The target was a DUF1659 domain-containing protein from an unclassified Clostridium, and the sequence used may represent just one domain of it.

Target sequence: MAVKKLPTSISLSIKVQNGVDSKGDAKFSSKSFSGVRAEANPDDVLAVGHAICEILEKETNGCYLSETSLLTNVEA

The binder was an 85-residue minibinder.

Starting design: MSKSLSEDDALWIFVRFALDMLDFVNEQKEKAAKRGSEEEAAEELYHYIEHSFDDFRKEHPEVMQNPLARKLKDKFWDIVVKKVQ

Computed backbone of the complex, before any changes:
Amino acid sequence: MAVKKLPTSISLSIKVQNGVDSKGDAKFSSKSFSGVRAEANPDDVLAVGHAICEILEKETNGCYLSETSLLTNVEA
Amino acid sequence: MSKSLSEDDALWIFVRFALDMLDFVNEQKEKAAKRGSEEEAAEELYHYIEHSFDDFRKEHPEVMQNPLARKLKDKFWDIVVKKVQ
């Protein structure tokens, strides 16, 4: 039984401040943008990510690429 | 009962358009470099960018209602035009 990891999507994710906790530390949540191609130039993805950070006018904590892969048994 | 887009959905639709456009521009620039026709390609790509932004606004008026998506559109214009200048 063979298991393959099949990349299904890549997302651009930005951590954005969404409040503070009871100790006054910043809370962050993720905004994710799916559909990034595996062949995309990472310089371009980062440029778009920075533009998003600028328009949000909130504290942000990095641009990330997240990859989702299907784990499946294949018959070949 | 018209449907309006959430902020996240509006941004997502624009980001998809933006990344697809950048991929196309990069592909066309690579082809033009192999042909030795970079100046002609730059002019053609600038027109492509202009028409594509115009088409996007016509196809997605609901996205252009969102003020953050409009701000992102302006910043992305600067990003993509620099790639063809």

The site comprised a target strand from K31 to S34, a loop from G35 to N41, and a helix running from D44 toward E57. The binder faced it with helices 1 and 4. All structures and binding changes described here came from computation, and none was measured.

The first design made the mutation L11M in helix 1, where leucine rested against target F33. With L11M in place, predicted binding stayed level. Methionine kept that contact, suggesting that either greasy side chain could cover the ring. The starting design was retained.

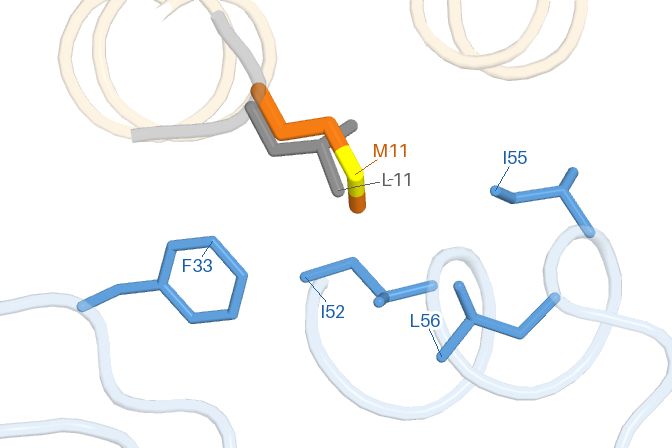
L11M near target F33, I52, I55 and L56, with the old side chain gray, the new one orange and target residues blue. Throughout, dashed lines are the polar contacts of just the one model drawn; some don't hold up in repeat predictions, and the text doesn't count them.

The next design combined D23W and K75Y. D23, in helix 1, only grazed the target loop, while K75, in helix 4, lay against target A51, E54 and I55 and formed a salt bridge with E54. Adding the pair was predicted to weaken binding, and both were dropped. Tryptophan reached target R37 and E39, but tyrosine gave up the bridge and the I55 contact. That loss may have mattered, although the two effects could not be separated.

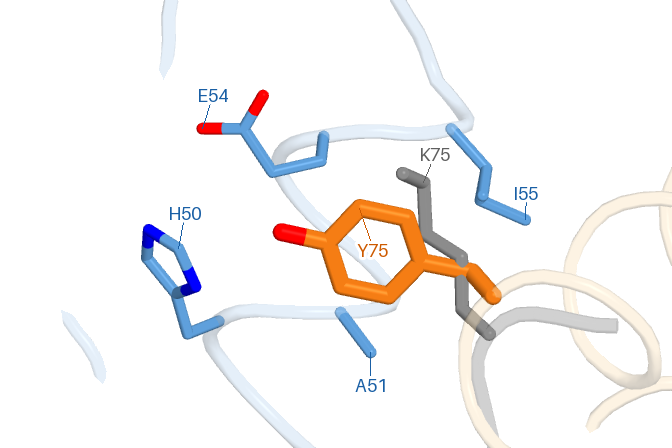
K75Y beside target H50, A51, E54 and I55.

K83I replaced a helix 4 lysine that formed a salt bridge with target D44. For K83I, computed binding was lower, and the lysine stayed. Isoleucine scarcely reached D44, and binder L11 and W12 also lost contacts with the target strand. The exposed carboxylate probably needed a positive partner, which a hydrocarbon could not provide.

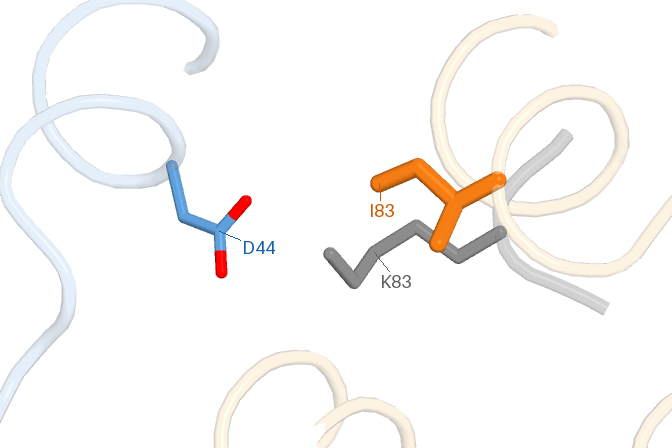
K83I beside target D44.

L19Y altered a helix 1 leucine seated against target V45 and V48. The change seemed to hurt predicted binding and was discarded. Tyrosine touched target V36 and V48 but left V45, and binder V15 lost V48. A rigid ring with a polar tip probably fitted these valines less well.

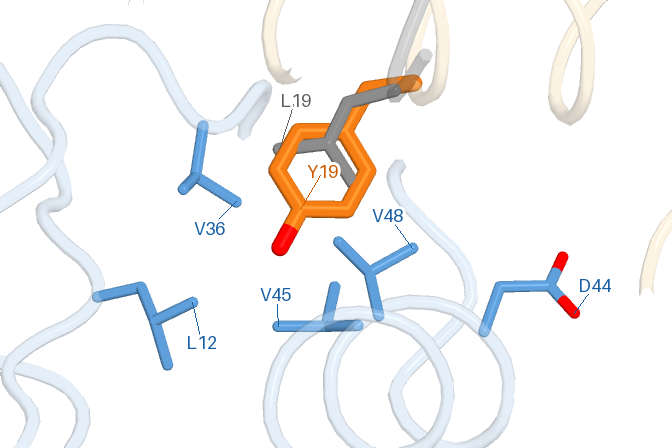
L19Y among target L12, V36, D44, V45 and V48.

L22R and D23F were introduced together in helix 1, where L22 leaned on target D44 and D23 skimmed the loop. This variant was expected to bind far more weakly than the best design so far, and it was set aside. Arginine gained a salt bridge to D44 and phenylalanine met target A40, but binder W12, V15 and K75 each lost an interaction. The larger side chains may together have disturbed the fit of the helices.

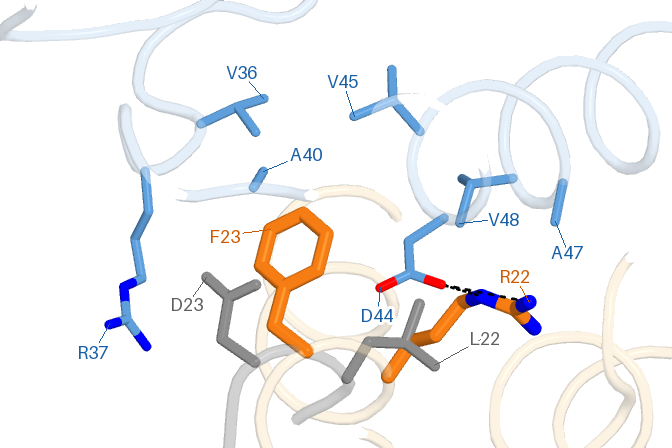
L22R and D23F near target V36, R37, A40, D44, V45, A47 and V48.

D23V by itself replaced the aspartate that hovered near target R37, A40 and N41. With D23V in place, predicted binding rose, making this the best design so far. Valine settled against target E39 and A40. A compact, uncharged group probably suited the loop better than a carboxylate near acidic E39. The aromatic replacements had also removed that charge, but they were bulkier and had come with other mutations.

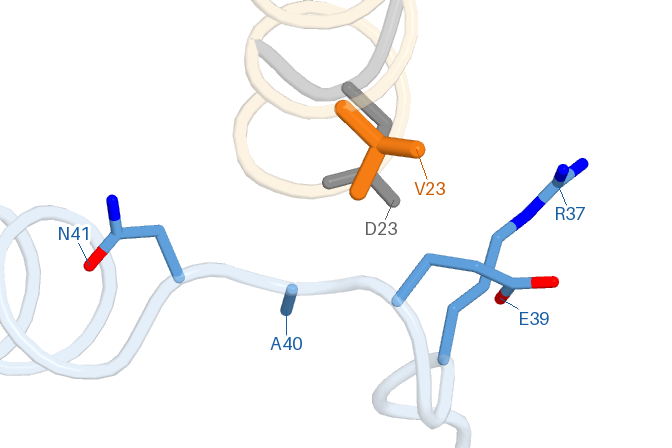
D23V beside target R37, E39, A40 and N41.

On that background, R16A was paired with L72V. R16, in helix 1, just brushed target S34, whereas L72, in helix 4, covered target A51, I52 and I55. Adding these mutations weakened modelled binding, so neither was kept. Alanine made no lasting contact, and valine retained only I55. Poorer coverage of the hydrophobic helix face was a plausible cause, though L72V was not tested alone.

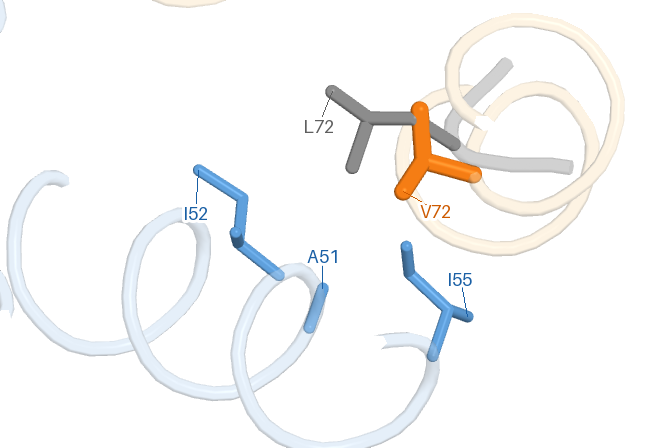
L72V facing target A51, I52 and I55.

E7D shortened a helix 1 glutamate that had no stable contact with the target. For E7D, predicted binding was steady, and it was not adopted. Aspartate carried the same charge and likewise stayed clear of the interface.

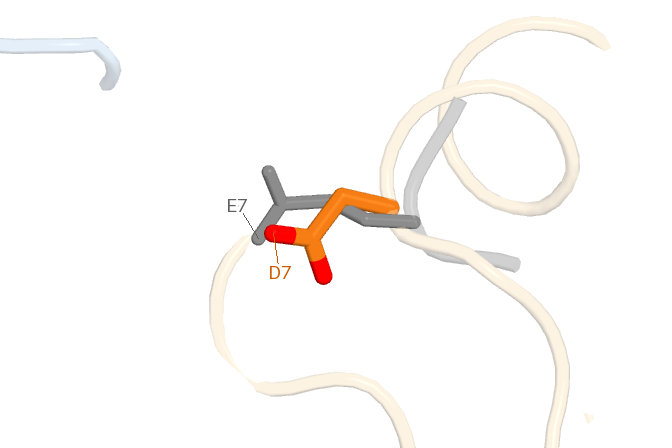
E7D, with no target residue close enough to be drawn.

Another design joined W12Q in helix 1 with L68K in helix 4. W12 lay against target F33 and hydrogen-bonded to S34, including its backbone, while L68 touched target I55. The pair seemed to help predicted binding, and it joined D23V in the best design so far. Glutamine kept F33 and hydrogen-bonded to the backbone of target S32 and S34. Lysine reached both I55 and L56 on the target, and binder L11 also gained I55. An amide can both donate and accept hydrogen bonds along a strand edge, and lysine's long stem can cover hydrophobic surface, so either mutation could have contributed.

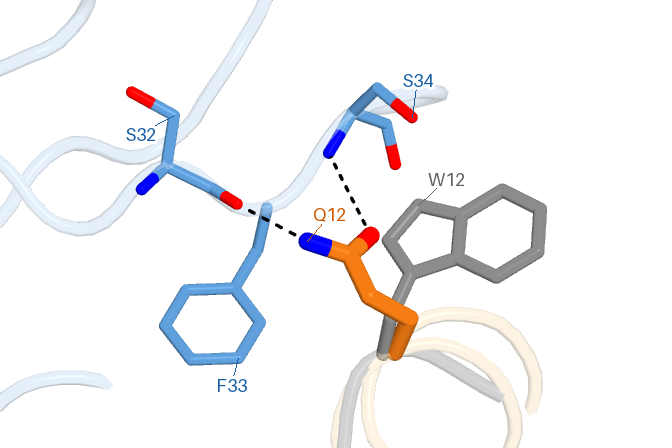
W12Q along target S32, F33 and S34.

V15T placed a hydroxyl in helix 1, where valine touched target F33 and I52. The variant was expected to bind on a par with the best design so far, and valine stayed. Threonine held F33 but lost I52, and binder L72 lost target I55. Its similar shape may have been enough to make those losses tolerable.

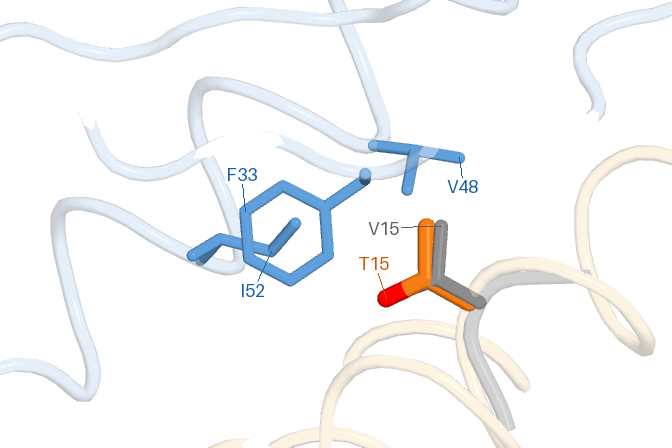
V15T near target F33, V48 and I52.

L11M was then combined with H60N. L11 now touched target F33 and I55, while H60, in a binder loop, made no persistent contact. With both in place, computed binding stayed level, and neither was carried forward. Methionine kept only F33, and asparagine remained out of contact. New contacts from binder F76 and I79 to the target helix may have offset the loss.

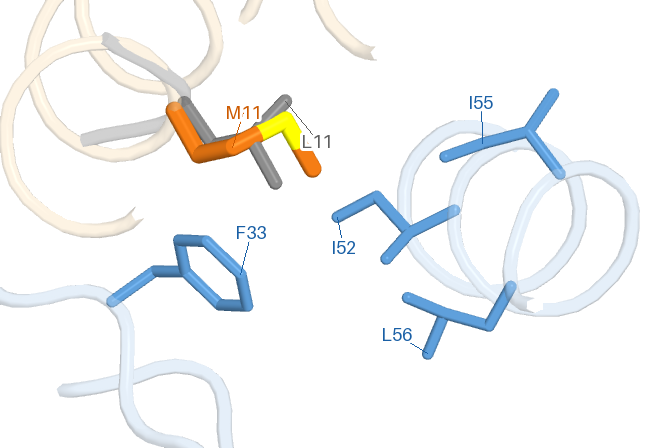
L11M near target F33, I52, I55 and L56.

L19M changed the leucine that by now lay against target V36, V45 and V48. Adding L19M made no real difference to predicted binding, so leucine was retained. Methionine touched the same valines. Unlike tyrosine, its flexible, nonpolar chain could presumably follow their contours.

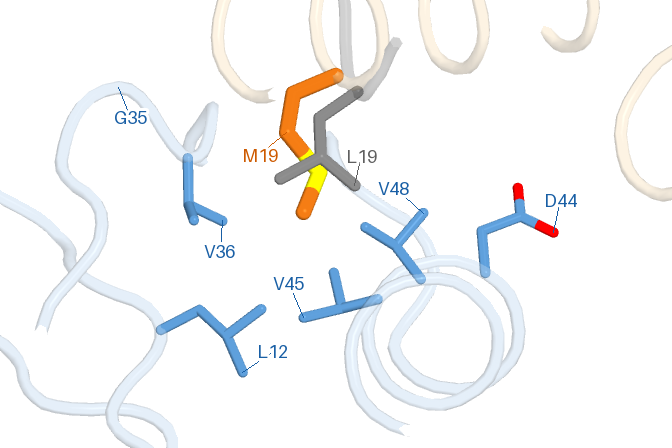
L19M among target L12, G35, V36, D44, V45 and V48.

R16I replaced an arginine that now rested on target G35 and hydrogen-bonded to its backbone. For R16I, modelled binding was steady, and the mutation was not kept. Isoleucine lost the bond but spread across target S34, G35 and V36, perhaps trading a polar interaction for comparable packing.

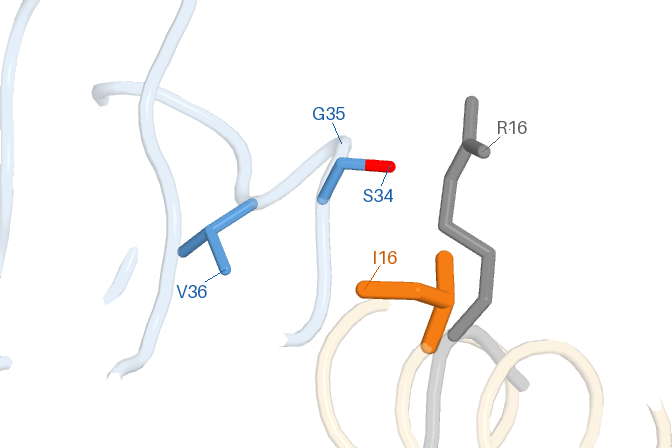
R16I beside target S34, G35 and V36.

R57A trimmed an arginine in binder helix 2 that made no regular contact with the target. The change seemed to do nothing to predicted binding and was left out. Alanine made no contact either, as suited a position away from the site.

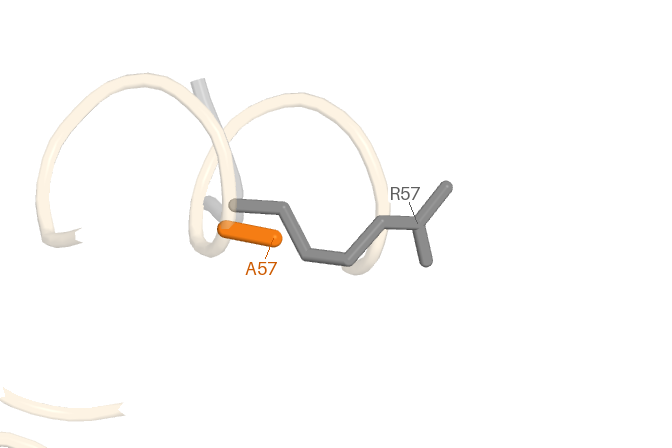
R57A, with no target residue near enough to be shown.

L22P put proline into helix 1 in place of the leucine against target D44. Binding was expected to match that of the best design so far, which was retained. Proline still touched D44, and binder A18 gained target V48. Proline usually strains a helix, and the contacts did not fully explain this tolerance.

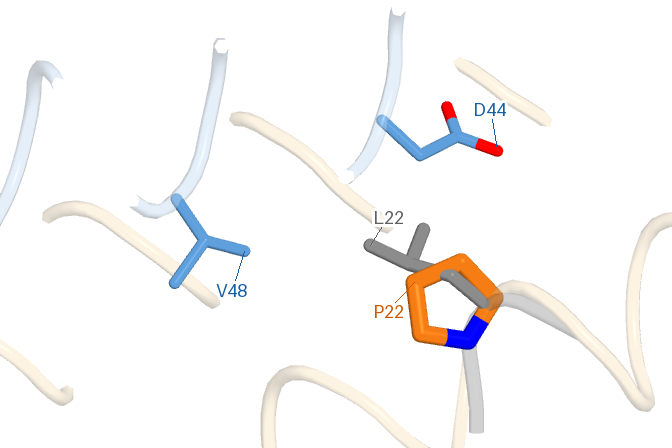
L22P near target D44 and V48.

K75R exchanged the helix 4 lysine that lay along target A51, E54 and I55 and paired with the charge of E54. With K75R in place, predicted binding stayed level, and lysine was kept. Arginine lost the packing but preserved the salt bridge. Since tyrosine had done roughly the reverse in a design predicted to be weaker, the charge appeared to be the more useful feature.

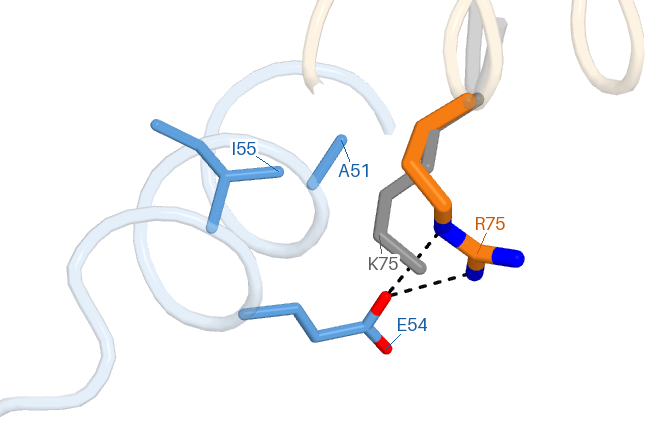
K75R beside target A51, E54 and I55.

The best design overall carried W12Q, D23V and L68K. It was predicted to bind far better than the starting design, and its interface was modelled with confidence.

Final design: MSKSLSEDDALQIFVRFALDMLVFVNEQKEKAAKRGSEEEAAEELYHYIEHSFDDFRKEHPEVMQNPKARKLKDKFWDIVVKKVQ

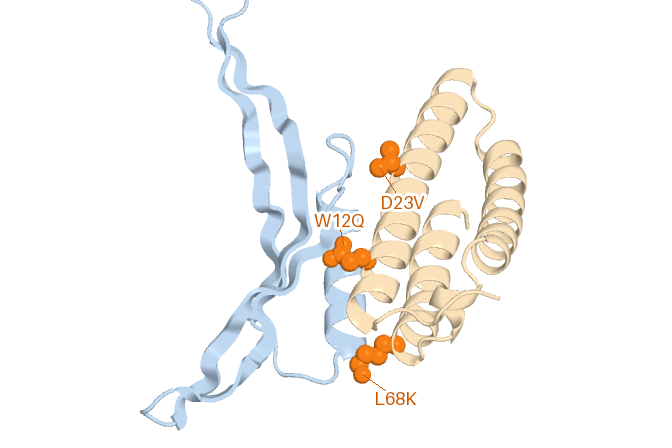
The final complex, with the target pale blue, the binder pale orange and side chains that differ from the start as orange spheres.

Taken together, the predictions favored nonpolar, non-aromatic side chains over the target's hydrophobic center. Binder L11 and V15 covered target F33, binder L19 met the target valines, and binder L72 lay across target A51, I52 and I55. Methionine served equally at 11 or 19, and threonine was tolerated at 15. Toward the target loop, the predictions favored a small hydrophobic residue at binder position 23, with either arginine or isoleucine at 16. They also favored, as a pair, glutamine at 12 along the target strand and lysine at 68 over target I55 and L56.

Around that center, the preferred design matched charges. Binder K83 paired with target D44, and a basic residue at binder position 75 paired with target E54. Salt bridges from binder D8 and K71 to target K31 and E57 were present but untested. The predictions argued against tyrosine at binder position 19 and against giving up the charge at 83. Less certainly, because these came in pairs, they disfavored aromatic residues at 23 or 75, arginine at 22, and shortening 16 and 72 together.